Nanobody substitutions against an Imm32 family immunity protein

How does a small binder grip a surface where acidic loops run beside histidines and short hydrophobic side chains? Polar groups need partners to replace the water they lose, while nonpolar ones need a close fit. That was the problem for this nanobody, whose target was an Imm32 family immunity protein from Pseudomonadota.

Target sequence: MSEAAYEPKGENLATMIKLPSFAATATQVDCDESITLDELTLFATPETFRALGLFFINAALDLDLHSKDHIHLQDSIENFSTDEHCDIILVNKKIVTAN

Starting nanobody: QVQLQESGGGLVQAGGSLRLSCKASGILVSRSEMTWYRQAPGKERELVALIFPGGLALTVDSVKGRFTISRDNVQNTVYLEMNNLKPEDTAVYYCNARVSRTGVEYWGQGTQVTVSS

Backbone model:
């Protein structure tokens, strides 16, 4: 409760982030159908989560500044490996629409 | 050897329809991110529509409701259905494939679409 003592107005007891709606889908290797997700679990270290945070921030800037339709994590890290990483694809809803 | 071959372009009156095809060999469209781009003279190439390996299809706002990307995994072909065509849709349309997991990209030669008023 002390960590929640200074809450932003607009949401009771919530931490500071207001998040617009988004959707997530997942594709398995060698499957040609994806599934819509209600929940995503990432299993990694805090170091990895900091790096992914930086990826999200930089990708958001790039999507805006260059009006890109989407960005792959695979293209944004030097040592991407399908054995050690899952690709994350950020699709820009400002310029593309799902059918 | 990978090849992408576009077809179905041509001259059409405003309000008309065309279906573009991109036939692939050497890769599977079902395991690739397949994208239609277009480039008008003097302009930068721009995305029109894409379909992910899992079947999620996306279009840009300027063609929303008029263009539809689809694929036939048996024929290994991607389509762009274009309806209610406008003169501003005039461009060379390119097929692109990004192979899943490797990220390697391939381009077709393009097909001209010309929409007269």
């Amino acid at each position: 409760m002390s960590e929640a003592a200074y809450e932003p107005k607009g949401e009771n007891l919530a931490t500071m982030i207001k998040l617009p709606s988004f959707a997530a889908t997942a594709t398995q290797v060698d499957c040609d159908e994806s599934i819509t997700l209600d929940e995503l679990t990432l299993f990694a270290t805090p170091e990895t989560f900091r790096a992914l945070g930086l990826f999200f921030i930089n990708a958001a800037l790039d999507l805006d500044l260059h009006s890109k339709d989407h960005i792959h994590l695979q293209d944004s890290i030097e040592n991407f490996s399908t054995d050690e990483h899952c690709d994350i694809i950020l699709v820009n809803k400002k310029i593309v629409t799902a059918n | 050897q990978v090849q992408l071959q576009e077809s179905g372009g041509g001259l059409v009156q405003a309000g008309g329809s065309l279906r573009l095809s991109c036939k692939a060999s050497g890769i599977l469209v079902s395991r690739s991110e397949m994208t239609w781009y277009r480039q008008a003279p003097g302009k930068e190439r721009e995305l029109v529509a894409l379909i992910f390996p899992g079947g999620l299809a996306l279009t840009v706002d300027s063609v929303k409701g008029r263009f539809t990307i689809s694929r036939d995994n048996v024929q290994n072909t991607v389509y762009l259905e274009m309806n209610n065509l406008k003169p501003e849709d005039t461009a060379v349309y390119y097929c692109n494939a990004r192979v899943s997991r490797t990220g390697v990209e391939y381009w077709g030669q393009g097909t001209q679409v010309t929409v007269s008023s």

All structures and binding effects here were computed, and only experiments could confirm them. Numbering is sequential along each chain, not an antibody scheme. Every substitution was in the nanobody, and each candidate was built on and compared with the template, the best design so far.

1. P53R and R101E. In CDR2, Pro53 only grazed target Cys31 and Asp32, while CDR3 Arg101 contacted target Thr82 and, through its backbone, Gln74. The predicted result was a gain, and both substitutions were kept. Arg53 packed against target Thr27 and hydrogen-bonded to the backbone of Gln28 and Cys31, and Glu101 retained only the Gln74 bond. Arginine's reach and hydrogen-bond donors plausibly suited that acidic loop, though neither change was tested alone.

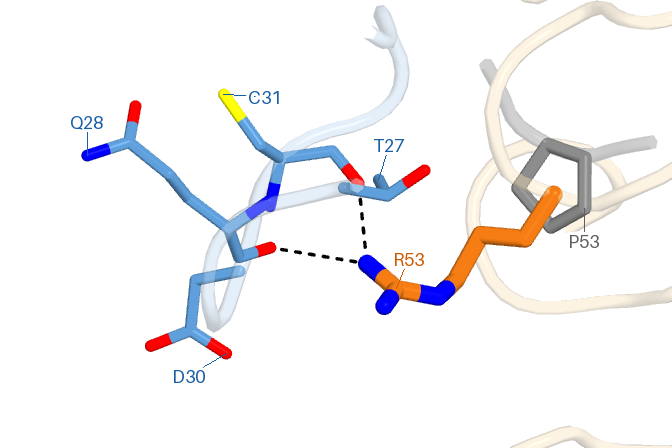
P53R beside target Thr27, Gln28, Asp30 and Cys31, with the old side chain gray, the new one orange and target residues blue. Dashes in these pictures mark polar contacts in a single prediction; the description keeps to bonds found in a majority of the models.

2. R31L, L58V and T59F. CDR1 Arg31 formed a salt bridge with target Asp30. In CDR2, Leu58 lay against target Val91, Val96 and Ala98, and Thr59 paired backbones with Thr97. Modelled affinity rose, making this the template. Leu31 rested on target Asp30, Val58 touched Val96 and Thr97, and Phe59 kept the backbone pairing while covering Asn99. That extra coverage may have helped, and the salt bridge was apparently dispensable.

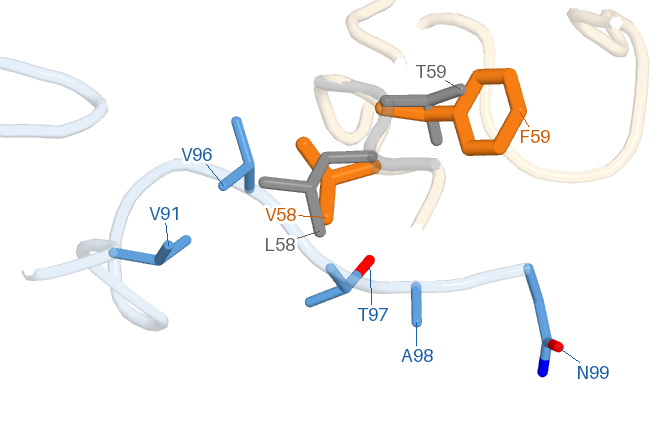
L58V and T59F near target Val91 and Val96 through Asn99.

3. T102I and G103Y. Both original CDR3 residues just brushed target Gln74. The pair was predicted to hinder binding greatly. Tyr103 packed on target Gln74 and Asp75, but Ile102 found no stable partner and Glu101 lost its backbone bond. The added bulk may have displaced the loop.

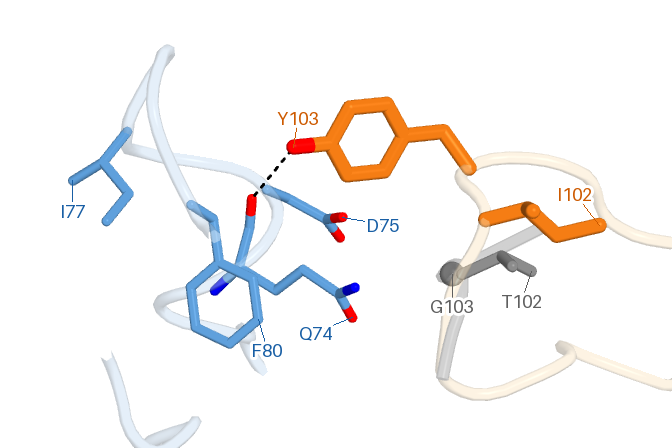
G103Y and T102I near target Gln74, Asp75, Ile77 and Phe80.

4. F59L and G103Q. Phe59 contacted target Thr97 and Asn99, and Gly103 skimmed Gln74. The model expected binding to fall sharply. Leu59 kept both contacts and Gln103 hydrogen-bonded to target Gln74, yet Glu101 again lost its backbone bond. This hinted that CDR3 needed glycine's small size or flexibility, though other contacts shifted too.

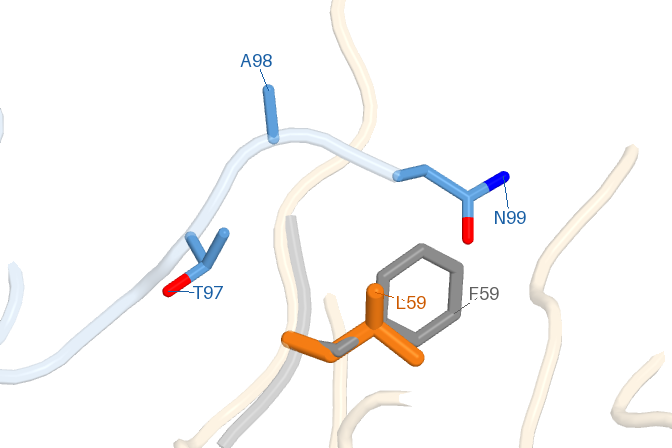
F59L beside target Thr97, Ala98 and Asn99.

5. R98G and S100E. CDR3 Arg98 hydrogen-bonded to target His72 and Gln74 and formed a salt bridge with Asp75, while Ser100's backbone bonded to Gln74. This candidate was predicted to bind far less tightly. Gly98 held no lasting contact, and Glu100 kept the backbone bond but sat near target Asp87. Lost attraction and new repulsion probably both contributed.

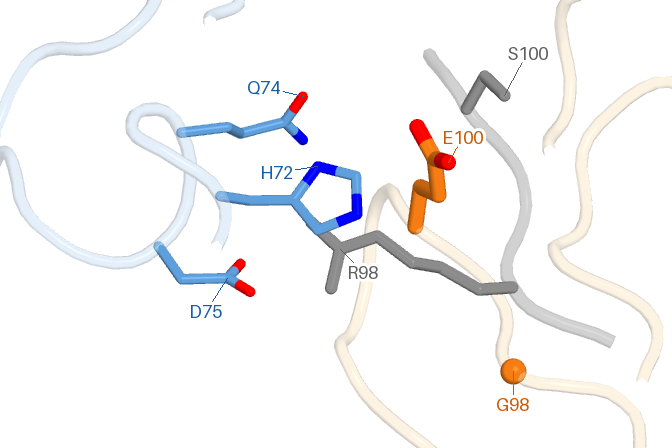
R98G and S100E near target His72, Gln74 and Asp75.

6. E33R, R98S and E101D. CDR1 Glu33 hydrogen-bonded to target His70 and His72, Arg98 engaged His72, Gln74 and Asp75, and Glu101 bonded to Gln74. Predicted binding worsened drastically, and no reliable complex emerged. Reversing one charge and removing another likely dismantled the polar network around the histidines.

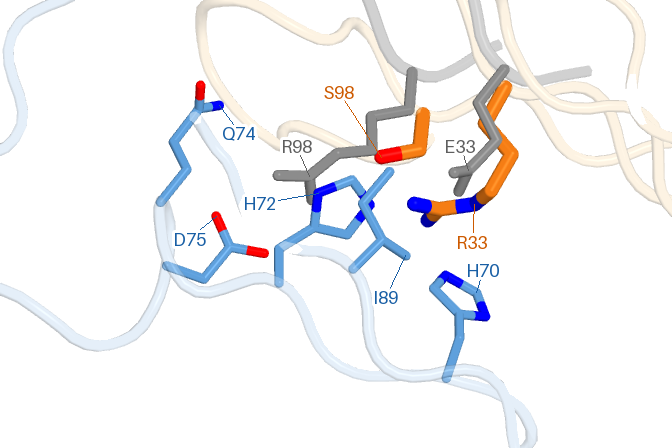
E33R and R98S with target His70, His72, Gln74, Asp75 and Ile89.

7. S30F, V58I and T102S. CDR1 Ser30 rested on target Asp32, Val58 touched Val96 and Thr97, and Thr102 grazed Gln74. The computed result was a loss. Phe30 and Ser102 kept similar contacts, and Ile58 reached target Val91 but left Thr97. Binder Leu50 came off target His70, and Asp61 replaced Lys64 as a hydrogen-bond partner of Thr97. These shifts offered no clear explanation.

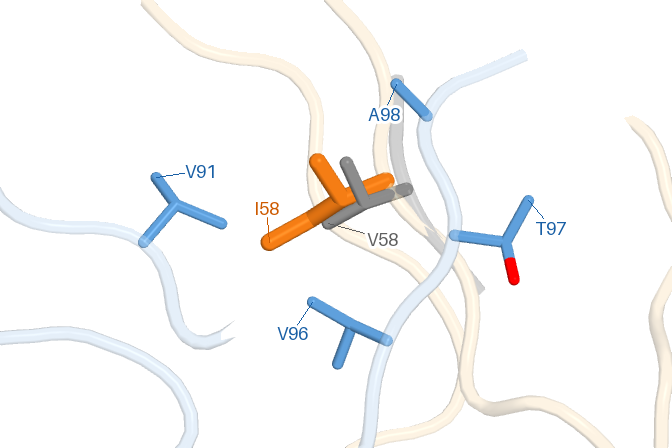
V58I near target Val91, Val96, Thr97 and Ala98.

8. F52G and G54K. In CDR2, Phe52 lay across target His70, Ile89 and Val91, and Gly54's backbone hydrogen-bonded to Ser34. Predicted affinity sank far below the template's, with no trustworthy binding arrangement. Removing the ring presumably left a cavity, while lysine may have crowded a close backbone approach.

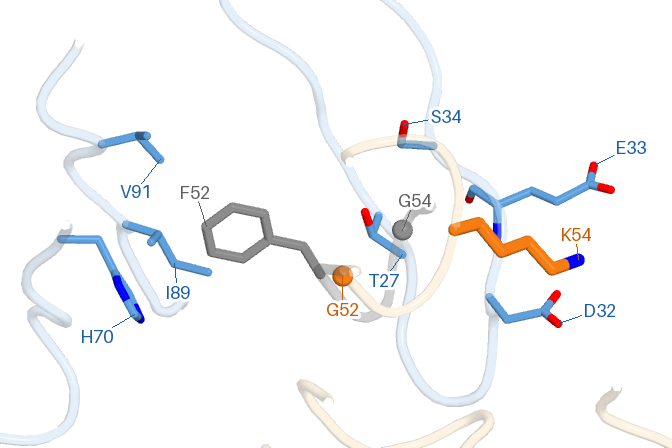
G54K and F52G laid onto the template's pose, near target Thr27, Ser34, His70, Ile89 and Val91.

9. G54A and S100D. The original residues used their backbones to bond to target Ser34 and Gln74, respectively. These changes hindered modelled binding severely. Ala54 packed on target Thr27 and Ser34 but kept only the backbone-to-backbone bond, and binder Ser30, Leu31 and Arg53 lost packing against the acidic loop. Even a methyl group may have pushed that loop away. Asp100 kept its bond but brought negative charge to an acidic target.

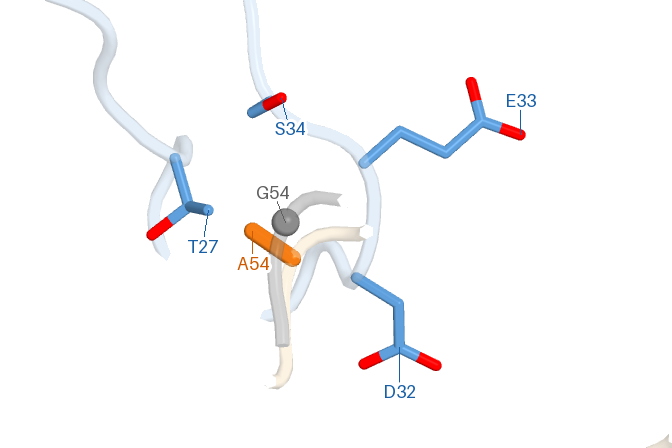
G54A beside target Thr27, Asp32, Glu33 and Ser34.

10. G54L and T102E. Gly54 bonded to target Ser34, and Thr102 lightly touched Gln74. The model expected binding to fall steeply and could not place the nanobody with confidence. Crowding at position 54 again fitted the result, although the added acid could have shared the blame.

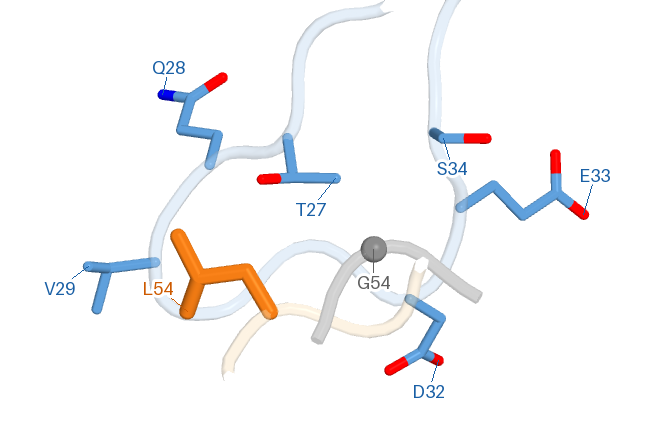
G54L near target Thr27 through Val29 and Asp32 through Ser34.

11. R53P, V58L and F59T. Arg53 held target Thr27, Gln28 and Cys31, while Val58 and Phe59 lined Val96, Thr97 and Asn99. With all three restored to their starting identities, the nanobody was predicted to bind much less tightly. Leu58 regained target Val91 and Ala98, but Pro53 made only glancing contact and Thr59 left Asn99 uncovered. Those two losses were the likelier causes.

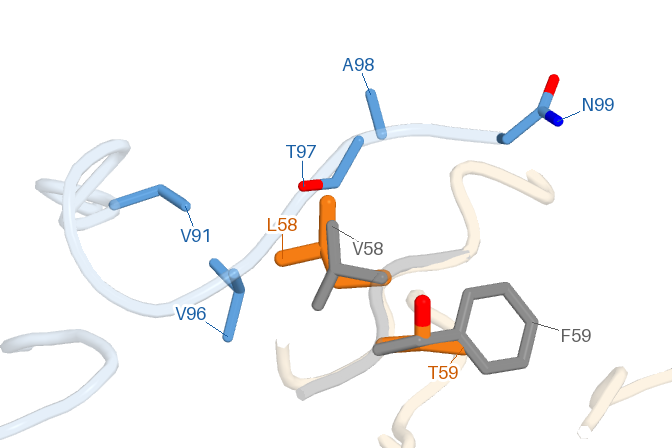
V58L and F59T near target Val91 and Val96 through Asn99.

12. F52Y and G103V. Phe52 covered target His70, Ile89 and Val91, and Gly103 lay at the edge of Gln74. Computed binding worsened greatly, leaving no credible pose. Tyrosine's hydroxyl may have fitted poorly on this largely nonpolar patch, but replacing Gly103 had accompanied large losses before.

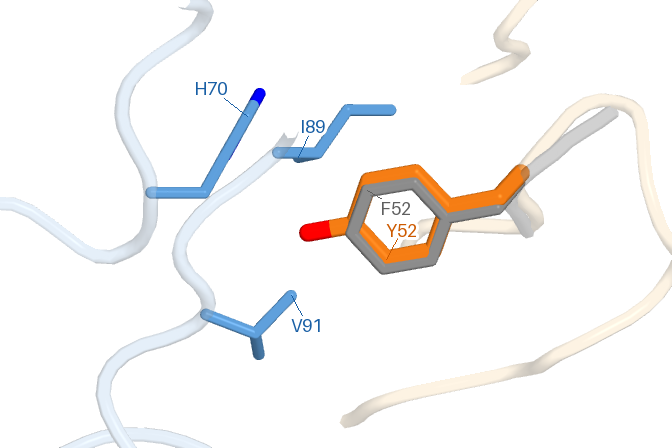
F52Y with target His70, Ile89 and Val91.

13. F52T, F59Q and R98Y. Phe52 covered the target's Ile89 patch, Phe59 contacted Thr97 and Asn99, and Arg98 held His72, Gln74 and Asp75. The prediction was a large loss, with the docking unresolved. Two packing rings and a salt-bridging charge vanished together, so their costs could not be separated.

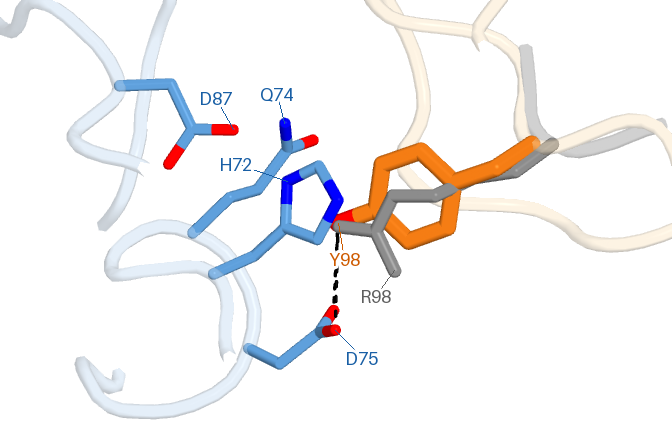
R98Y near target His72, Gln74, Asp75 and Asp87.

14. L50F and F52W. CDR2 Leu50 and Phe52 both touched target His70, with Phe52 also reaching Ile89 and Val91. Expected affinity dropped well below the template's. Phe50 packed on target Asp69 and His70, but Trp52 retained only Val91, and CDR1 lost packing on Asp30 and Asp32. Two enlarged neighbors probably overfilled the space.

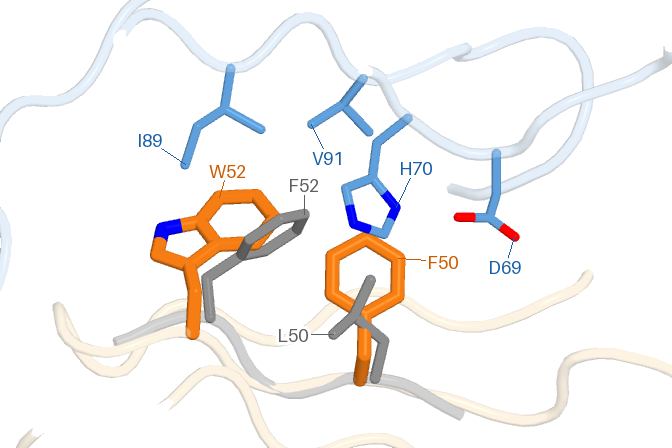
F52W and L50F near target Asp69, His70, Ile89 and Val91.

15. R53S and F59T. Arg53 gripped the target's Thr27 to Cys31 loop, and Phe59 contacted Thr97 and Asn99. The pair was predicted to hinder binding strongly. Ser53 scarcely reached the loop, and Thr59 kept only its backbone pairing. Both side chains seemed too small to do their predecessors' jobs.

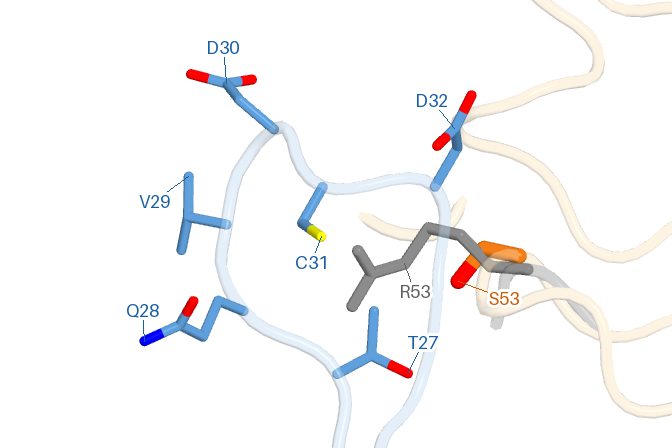
R53S beside target Thr27 through Asp32.

16. R53H, F59T and R98Q. The original residues engaged the target's Thr27 loop, Thr97 and Asn99, and His72, Gln74 and Asp75, respectively. The model expected a large fall in binding. His53 contacted target Val29 instead, Thr59 lost the Asn99 packing, and Gln98 found no persistent partner. Polarity without arginine's length and charge appeared insufficient, although F59T confounded that reading.

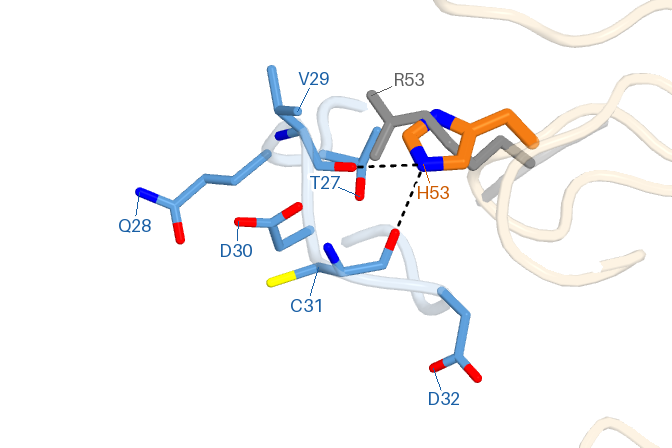
R53H beside target Thr27 through Asp32.

17. L50I and V58L. Leu50 packed on target His70, and Val58 on Val96 and Thr97. This candidate was predicted to bind more tightly, and both substitutions were kept. Ile50 hardly touched target His70, while Leu58 spanned Val91, Val96, Thr97 and Ala98. Fuller hydrophobic coverage may have helped, suggesting that Val58 had been a passenger in candidate 2, but L50I could also have contributed.

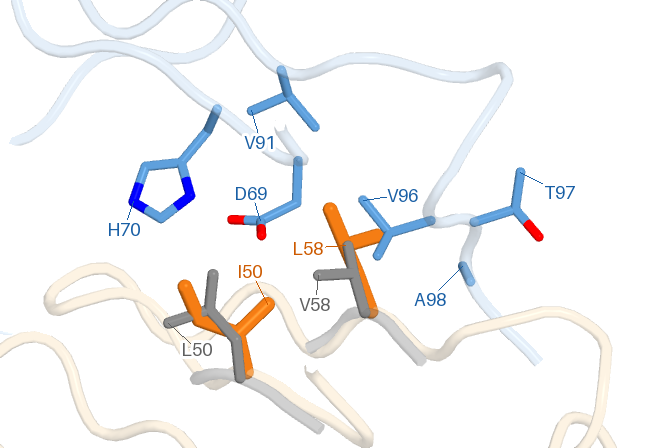
V58L and L50I near target Asp69, His70, Val91, Val96, Thr97 and Ala98.

Candidate 17 was the best overall. It carried R31L, L50I, P53R, T59F and R101E, had a confidently modelled interface, and was predicted to bind far better than the starting nanobody.

Final nanobody: QVQLQESGGGLVQAGGSLRLSCKASGILVSLSEMTWYRQAPGKERELVAIIFRGGLALFVDSVKGRFTISRDNVQNTVYLEMNNLKPEDTAVYYCNARVSETGVEYWGQGTQVTVSS

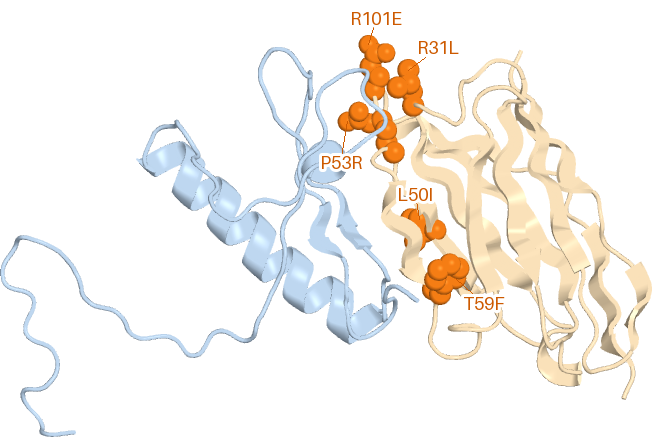
The final complex, with the target pale blue, the nanobody pale orange and side chains differing from the start as orange spheres.

Because substitutions always came in groups, the preferences at individual positions remained inferences. At the center, the predictions favored binder Phe52 on target His70, Ile89 and Val91, an acid at binder position 33 for the two histidines, and Arg98 for target His72, Gln74 and Asp75. Along the acidic loop, they favored the long, hydrogen-bonding Arg53 with a compact Gly54 beside it. Along the target's C-terminal stretch, they favored hydrophobic Leu58 and aromatic Phe59, with backbone pairing to Thr97 intact. They argued against giving binder Gly54 or Gly103 a side chain, resizing Phe52, replacing either arginine, or putting an acid at position 100, even when such changes created new contacts.